The target is an Arm DNA-binding domain-containing protein from Hymenobacter.

Target sequence: MVTQFVLRTDKKDSVGRCPVHLVVYFDGVRLKCATGEKCKPADWNASRQEFRKSYPLPDDANALLARLTNDALAWWRKLRAEGEAPTVAGLRVALRPASVPEAVVVE

Starting antibody Fv, numbered sequentially along each chain: VH: QVQLVQSGAEVRKPGASTKVSCKASGYTFTQDFIHWVRQAPGQGLEWMGIIFPKGGLTTYAQKLQGRVTMTRDTSTSTVYMELSSLRSEDTAVYYCARLPWGYYNPDYDNAYWGQGTLVTVSS VL: QSVLTQPSSVSGTPGQRVTISCSGSSSNLEIDYFNWYQQLPGTAPKLLIYGDDNRPSGVPDRFSGSKSGTSASLAISGLQSEDEADYYCAASLAYVIMLVFGGGTKLTVL

Modelled complex:
């Protein structure tokens, strides 16, 4: 399994920020998933696939990218062990924050 | 100054195998895919497959599945392409290439090709 | 049979604008992006356009690319004699690890 983080300059918003996507490669499959982060091209180090120091809270943002890599690896290992087909929806679920509030009010 | 340097021309008989090397320099070898592309005389470009040197992930063109194997040696920054059960239609120039991501990326905004390796399959 | 169809040849005179088309053959084959390559006789291909419309460093701004659905176009304005070459489109697919080349277009400068 290979992971890469890419800046989607083709999806620039009105203030010039571009989404960062995770791309996952394995077994002939290529999947892309939003990280939830976006930045201007000047804040992105494409060679290192990480945020530059000019980005707000860059250590926290780069720690998020490392977490997403580990979560994608865990998801891929589970798929392989279970013989399941990969999907974009499955990857998105695997990358959801672990801190989903437990106190969901059901009325 | 990214550079890909390939092994020299080869002549092979039908049914044999060939193994072409591609030594990379000028960038971190483990950070990017290497593609293999061939071109028969007077013909267009044909994608053969890719390898990611870190971990050795490979994917091959369906037409070549079962005959092509791509490997790497990270200690020498070298990728290899081996094609078995050679036929006369496998006569081609074989290129290794580091190709761009497809999105705007000023750090990876170019392609780098090896010089090509002519493999001739003749009886 | 190529998934990407290019005209086999195009021609123009110095100073003219020419375009080279690249058409996908199936709407259910999802293309992520197109690249364009120039190949002079006896040499390896050279990148002209990546990610549909981006020029790498060292490529003159008279070369431009565009994408529409499963089709792409390379435009060359201010045509020069050194532009005589073969031109290939290439598509990277969205959900499978595959790169597809078009059949190539020979550009002749008259």
């Amino acid at each position: 399994m290979v992971t890469q983080f890419v800046l989607r300059t083709d999806k620039k918003d009105s203030v010039g920020r571009c989404p960062v996507h995770l791309v996952v490669y394995f077994d002939g499959v290529r999947l892309k998933c939003a990280t939830g982060e976006k930045c201007k091209p000047a804040d992105w180090n494409a060679s290192r696939q990480e945020f530059r120091k000019s980005y707000p809270l860059p250590d926290d943002a780069n720690a998020l990218l490392a977490r997403l890599t580990n979560d994608a690896l865990a998801w891929w290992r589970k798929l392989r062990a279970e013989g399941e087909a990969p999907t974009v929806a499955g990857l998105r679920v695997a990358l959801r924050p672990a801190s989903v509030p437990e106190a969901v009010v059901v009325e | 100054q990214v550079q890909l340097v390939q092994s020299g021309a080869e002549v092979r008989k039908p049914g044999a195998s060939t193994k072409v090397s591609c030594k990379a320099s000028g960038y971190t070898f483990t950070q990017d895919f290497i593609h293999w592309v061939r071109q028969a005389p007077g013909q267009g470009l044909e994608w053969m497959g890719i390898i990611f040197p870190k971990g050795g992930l490979t994917t091959y063109a369906q037409k070549l599945q079962g005959r092509v194997t791509m490997t790497r040696d990270t200690s020498t920054s070298t990728v290899y392409m081996e094609l078995s059960s050679l036929r006369s239609e496998d006569t081609a120039v074989y290129y290794c290439a580091r190709l761009p991501w497809g999105y705007y990326n000023p750090d990876y905004d170019n392609a780098y090709w090896g010089q090509g390796t002519l493999v001739t399959v003749s009886s | 049979q190529s998934v990407l169809t290019q005209p086999s040849s195009v021609s123009g005179t110095p100073g003219q604008r020419v375009t080279i088309s690249c058409s996908g053959s199936s709407s259910n084959l999802e293309i992520d992006y197109f690249n364009w390559y120039q190949q002079l006789p006896g040499t390896a291909p050279k990148l002209l356009i990546y990610g549909d419309d981006n020029r790498p460093s060292g490529v003159p701004d008279r070369f431009s690319g565009s994408k529409s659905g499963t089709s792409a176009s390379l435009a060359i304005s201010g045509l020069q004699s050194e532009d005589e070459a073969d031109y290939y489109c290439a598509a990277s697919l969205a959900y499978v690890i595959m790169l597809v080349f078009g059949g190539g277009t020979k550009l002749t400068v008259l």

Every structure here is modelled, and every gain, loss or tie in binding is a computational estimate rather than a measurement.

## Step 1: Positions 52, 92 and 94

Heavy-chain Phe52, which rests against target Val2, goes to Asn. Light-chain Ser92 goes to Asp and Ala94 to Ile; both only graze target Arg30, and Ala94 also brushes Lys32. As long as these substitutions are included, the binder is predicted to fall far short of the starting design.

No reliable pose emerges. Losing a hydrophobic ring beside Val2 is one plausible cause, but the three changes cannot be separated.

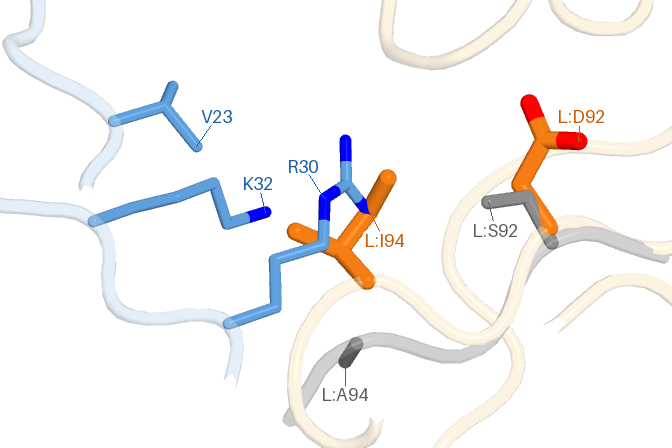
Light-chain Ala94 to Ile and Ser92 to Asp, overlaid on the earlier pose near target Arg30 and Lys32, with old side chains gray, new ones orange and target residues blue. In every panel, a dashed line is a polar contact in that particular model; the text goes by what most predictions agree on, which may be fewer bonds.

## Step 2: Heavy-chain 31

Heavy-chain Gln31 to Arg changes a CDR-H1 residue that skims target Gln4 and Ser47. The variant's predicted binding parallels that of the starting design, which remains the best design so far.

Arg31 hydrogen-bonds to the backbone of target Ser47 but also brings its positive charge near target Arg48. The two effects may cancel.

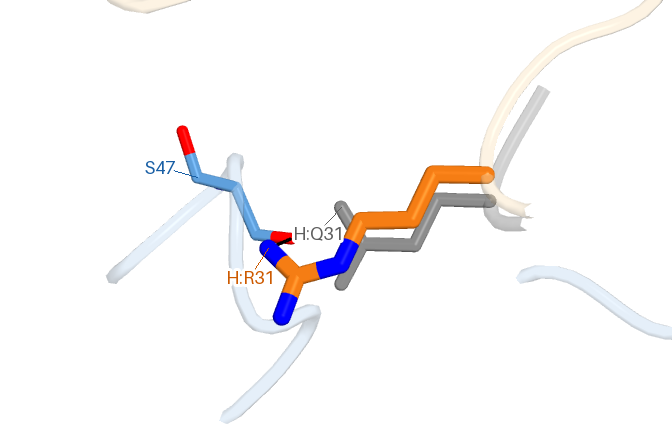
Heavy-chain Gln31 to Arg beside target Ser47.

## Step 3: Heavy-chain 59

Heavy-chain Thr59 to Ser removes a methyl group from a CDR-H2 residue lying against target Gly28. This probably makes no difference to binding, going by the prediction, and Thr stays.

Ser59 hardly reaches Gly28, which suggests that this small contact contributes little.

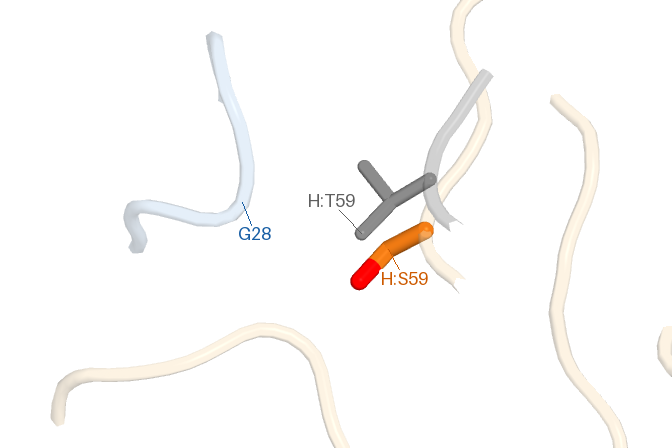
Heavy-chain Thr59 to Ser next to target Gly28.

## Step 4: Light-chain 32

Light-chain Asp32, in CDR-L1, forms salt bridges with target Arg30 and Lys32. Should the binder carry Asp32 to Asn, its predicted affinity will fall sharply, so Asp stays.

The model can no longer place the antibody with confidence. Asn is nearly the same shape as Asp but neutral, so the negative charge is probably what this basic patch on a target strand needs.

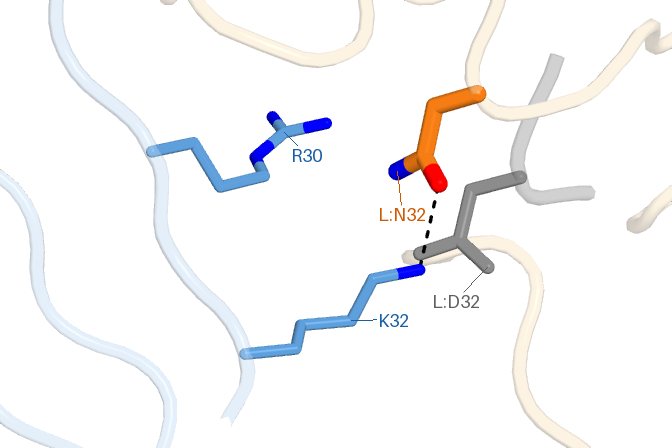
Light-chain Asp32 to Asn with target Arg30 and Lys32.

## Step 5: Heavy-chain 33

Heavy-chain Phe33 to Ile replaces a CDR-H1 ring that presses against target Val2 and Tyr25. Of the two, the best design so far and the Ile33 variant, the better predicted binder is the former.

Ile33 makes no lasting contact, although heavy-chain Phe52 now reaches Tyr25. Being hydrophobic is apparently not enough here: the shorter, branched side chain seems to lack the ring's reach.

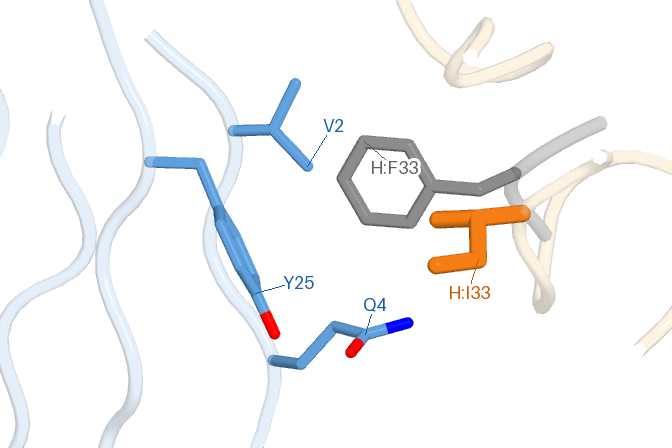
Heavy-chain Phe33 to Ile near target Val2, Gln4 and Tyr25.

## Step 6: Positions 31, 101 and 104

On the heavy chain, Gln31 goes to Tyr, Trp101 to Ser and Tyr104 to Thr. Gln31 sits at the interface's edge, while in CDR-H3 Trp101 covers target Gln4, Val6 and Gln49, and Tyr104 meets Thr9. Once these are in the sequence, predicted affinity is about the same, and none is kept.

Ser101 merely brushes target Arg30, and heavy-chain Asp107 loses its hydrogen bonds to Ser47. In return, Tyr31 lies against Ser47, Thr104 hydrogen-bonds to Thr9, and heavy-chain Tyr103 leans on target Lys32. Either the gains offset the losses or Trp101 matters less than its size suggests.

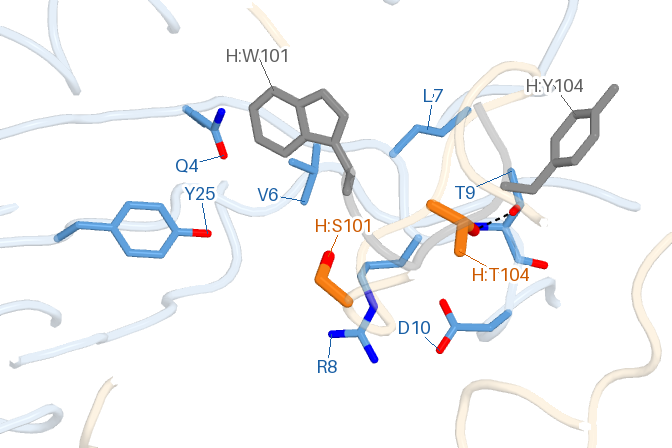
Heavy-chain Tyr104 to Thr and Trp101 to Ser along target Gln4, Val6 and Thr9.

## Step 7: Positions 57, 93 and 94

Heavy-chain Leu57, a CDR-H2 residue touching target Val2 and Tyr25, goes to Phe. In CDR-L3, light-chain Leu93, whose backbone hydrogen-bonds to target Arg30, goes to Asp, and the lightly engaged Ala94 goes to Glu. With these included, the binder is expected to outbind the best design so far, and all three are carried forward.

Phe57 extends the packing to target Phe26, Asp93 keeps the backbone bond, and Glu94 forms a salt bridge with target Lys32. Heavy-chain Asp107 also trades a hydrogen bond to target Ser47 for a salt bridge with Arg52. More aromatic surface and more acid beside the basic patch both make sense, but no single substitution can claim the gain.

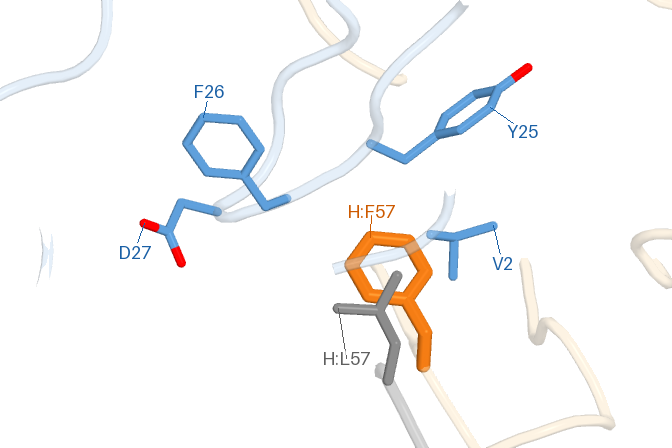
Heavy-chain Leu57 to Phe against target Val2, Tyr25 and Phe26.

## Step 8: Positions 57, 107 and 94

Heavy-chain Phe57 goes to Glu, Asp107 to Trp, and light-chain Glu94 to Gln. Phe57 covers the Val2 patch, Asp107 holds target Ala46, Ser47 and Arg52, and Glu94 pairs with Lys32. The variant's predicted binding underperforms the best design so far, and it is dropped.

Glu57 retains only Val2, Trp107 only rests on Ala46, and Gln94 offers Lys32 a hydrogen bond in place of a salt bridge. Reduced aromatic packing and lost charge pairing could each contribute.

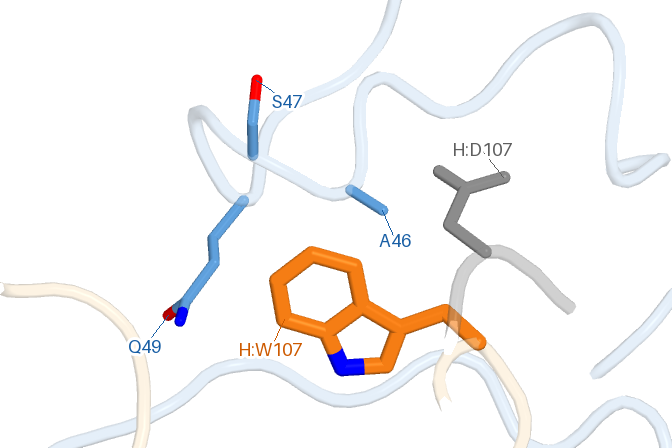
Heavy-chain Asp107 to Trp near target Ala46, Ser47 and Gln49, with the old binder overlaid on the new pose.

## Step 9: Positions 52, 106 and 32

Heavy-chain Phe52 goes to Val, Pro106 to Ser, and light-chain Asp32 to Gly. The old residues contact target Val2, Pro41 and the Arg30–Lys32 pair, respectively. Together these probably impair binding severely, according to the model, and are discarded.

There is no dependable pose. Given step 4, removing the charge of Asp32 could be enough, so little can be learned about the other two.

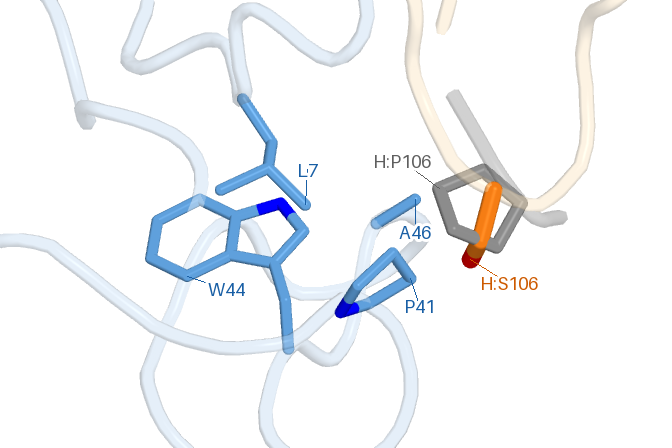
Heavy-chain Pro106 to Ser near target Pro41, Trp44 and Ala46.

## Step 10: Positions 31, 103 and 94

Heavy-chain Gln31 goes to Leu, Tyr103 to Asp, and light-chain Glu94 to Leu. Gln31 is peripheral, but Tyr103 lies across target Val6, Arg8 and Lys32 and hydrogen-bonds to that lysine, which is also Glu94's partner. Should the binder carry all three, its computed affinity will drop steeply, so the step 7 design stands.

The complex has no settled arrangement. Position 31 has tolerated other residues, so suspicion falls more on the simultaneous changes around Lys32.

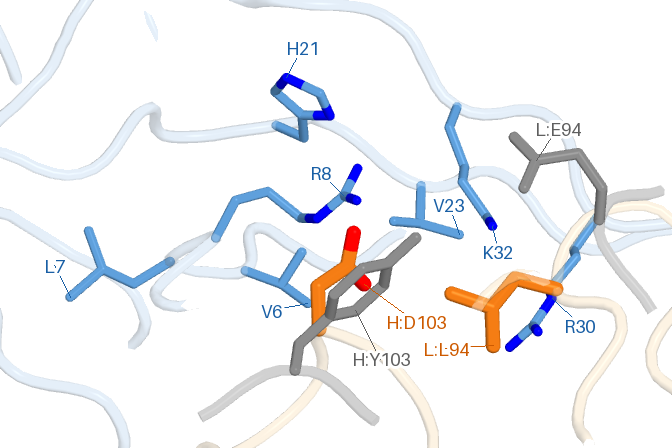
Heavy-chain Tyr103 to Asp and light-chain Glu94 to Leu, overlaid on the earlier pose around target Val6, Arg8 and Lys32.

## Step 11: Positions 52, 103 and 95

Heavy-chain Phe52, on target Val2, goes to Leu, and Tyr103, beside Lys32, again goes to Asp. Light-chain Tyr95, which touches target Val88 and pairs backbone to backbone with Arg30, goes to Asn. Between this variant and the best design so far, the prediction favors the latter.

Leu52 still meets Val2, and Asp103 forms a salt bridge with Lys32 but gives up the ring's packing. Asn95 keeps the backbone bond without Val88, and heavy-chain Asp107 loses target Arg52. The new salt bridge apparently cannot cover these losses. Still, a pose survives, so Asp103 alone may not explain step 10.

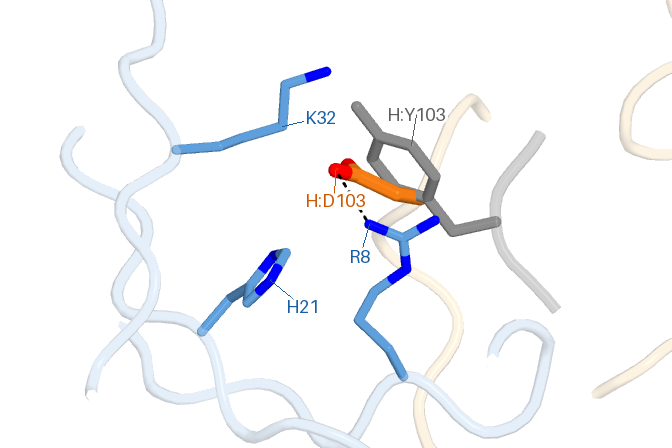
Heavy-chain Tyr103 to Asp near target Arg8, His21 and Lys32, with the old binder overlaid on the new pose.

## Step 12: Heavy-chain 55

Heavy-chain Gly55 to Asn adds a side chain at a CDR-H2 position with no regular target contact. Once it is in the sequence, predicted affinity is higher, and this becomes the best design so far.

Asn55 hydrogen-bonds to the backbone of target Met1. Heavy-chain Phe33 also gains contact with target Val2, and Tyr104 with Val6. The amide probably helps anchor the target's N-terminus beside the aromatic cluster.

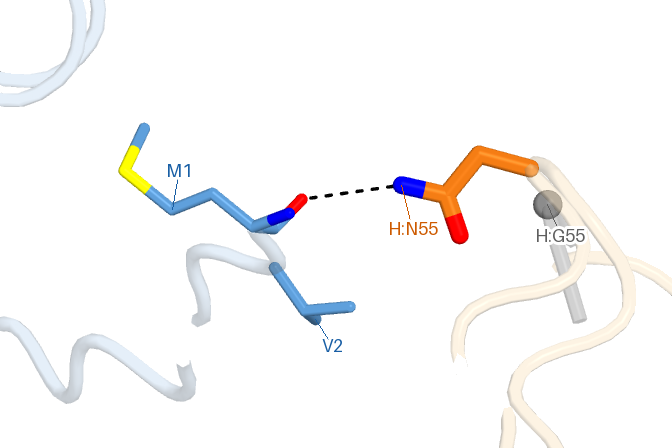
Heavy-chain Gly55 to Asn beside target Met1 and Val2.

## Step 13: Heavy-chain 52

Heavy-chain Phe52 to Ile changes only the ring resting on target Val2. As long as Ile52 is included, the binder is predicted to trail the best design so far by a wide margin.

No convincing pose remains, and this time one substitution is responsible. Variants carrying Asn or Val here also lost the pose, while the Leu variant kept it but scored lower. Those had other changes, yet all fit a site that prefers a large, flat ring.

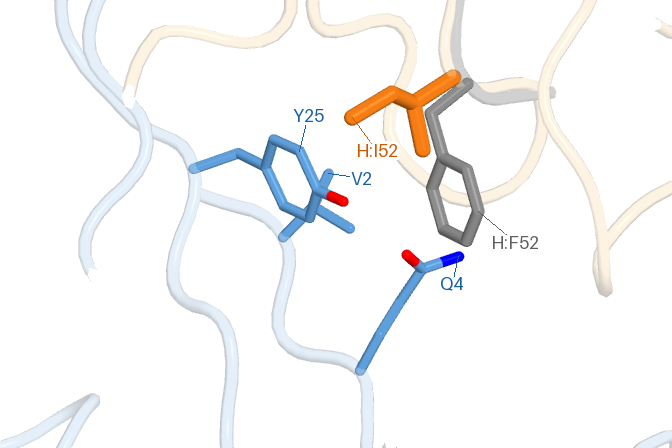
Heavy-chain Phe52 to Ile, overlaid on the earlier pose near target Val2, Gln4 and Tyr25.

## Step 14: Positions 33, 103 and 107

On the heavy chain, Phe33 goes to Val, Tyr103 to Ser and Asp107 to Pro. Phe33 contacts target Val2 and Tyr25, Tyr103 now lies on Arg8 and Asp10, and Asp107 touches Ala46 and pairs with Arg52. The variant's modelled binding falls far below the best design so far.

Its position on the target is unresolved. Shrinking Phe33 was already costly in step 5, and removing another ring and an acid may compound that.

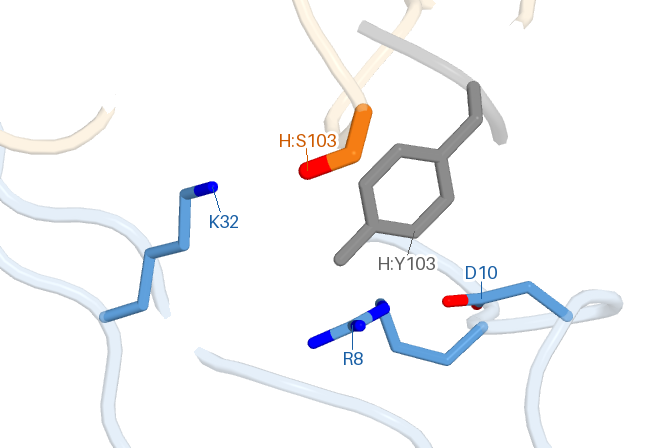
Heavy-chain Tyr103 to Ser, overlaid on the earlier pose by target Arg8, Asp10 and Lys32.

## Step 15: Positions 104, 95 and 96

Heavy-chain Tyr104, lying on target Val6 and Arg8, goes to Ile. Light-chain Tyr95, backbone-bonded to target Arg30, goes to Pro, and Val96, which skims Gly28, goes to Ser. The set is predicted to impair binding and is not kept.

Ile104 trades the packing for a backbone hydrogen bond to target Thr9. Pro95 keeps its backbone bond and Ser96 makes only glancing contact, while light-chain Asp93 loses its bond to Arg30. Heavy-chain Tyr103 and light-chain Ile97 gain contacts with Arg30, so the contacts alone do not clearly explain the decline.

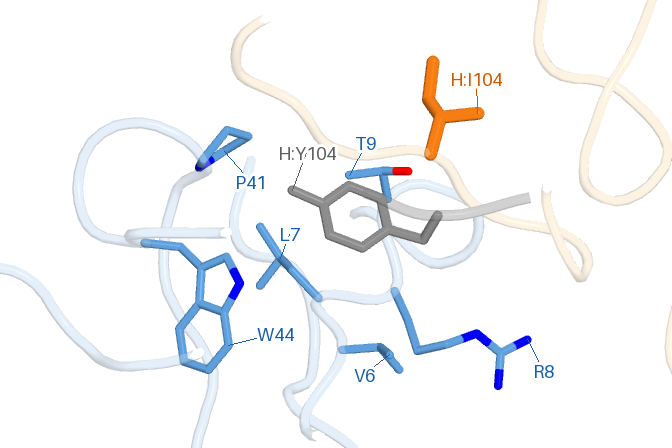
Heavy-chain Tyr104 to Ile near target Val6, Arg8 and Thr9.

## Step 16: Light-chain 92

Light-chain Ser92, which now hydrogen-bonds to target Arg30, goes to Asp. Should the binder carry this substitution, its predicted affinity will hold steady, so Ser stays.

Asp92 lies against Arg30 and forms a salt bridge. With light-chain Asp32 already serving that arginine, another acid may add little. Its neutrality here also hints that the other substitutions caused the drop in step 1, though the background differs.

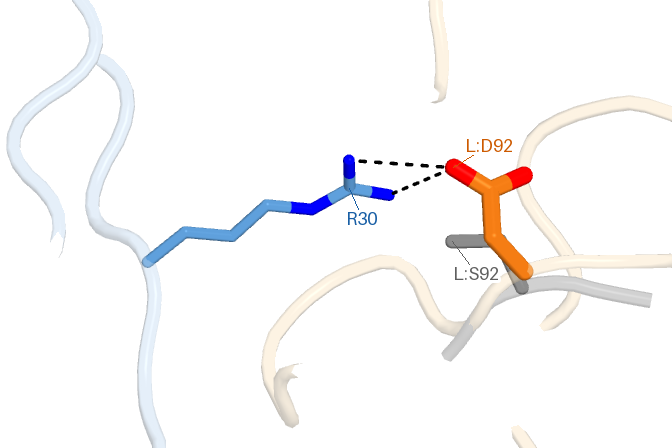
Light-chain Ser92 to Asp beside target Arg30.

## What the target wants

The best design overall comes from step 12 and carries heavy-chain Gly55 to Asn and Leu57 to Phe, with light-chain Leu93 to Asp and Ala94 to Glu. It is predicted to bind far better than the start, with moderate confidence in the modelled interface.

Final sequence: VH: QVQLVQSGAEVRKPGASTKVSCKASGYTFTQDFIHWVRQAPGQGLEWMGIIFPKNGFTTYAQKLQGRVTMTRDTSTSTVYMELSSLRSEDTAVYYCARLPWGYYNPDYDNAYWGQGTLVTVSS VL: QSVLTQPSSVSGTPGQRVTISCSGSSSNLEIDYFNWYQQLPGTAPKLLIYGDDNRPSGVPDRFSGSKSGTSASLAISGLQSEDEADYYCAASDEYVIMLVFGGGTKLTVL

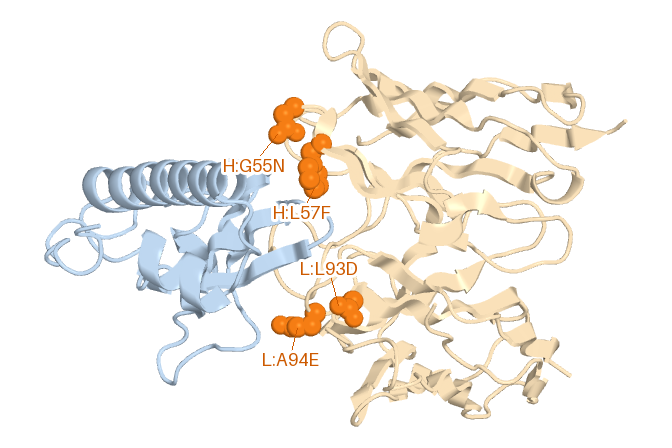
The final complex, with the target pale blue, the binder pale orange and the side chains that differ from the start as orange spheres.

The predictions favor aromatic rings around target Val2, Tyr25 and Phe26, supplied by heavy-chain Phe33, Phe52 and Phe57, with Asn55 bonding to the Met1 backbone. Target Arg30 and Lys32 call for negative charge, most clearly at light-chain Asp32 and probably at Glu94. Light-chain residues 93, 95 and 97 add backbone hydrogen bonds to target Arg30 and Gly28. The favored CDR-H3 keeps Tyr103 and Tyr104 near target Arg8 and Asp107 on Arg52, although these were never tested singly.

Heavy-chain 31 and 59 and light-chain 92 appear to allow some variation. The predictions argue against neutralizing light-chain Asp32, swapping heavy-chain Phe33 or Phe52 for smaller branched residues, or assuming that another salt bridge will always help.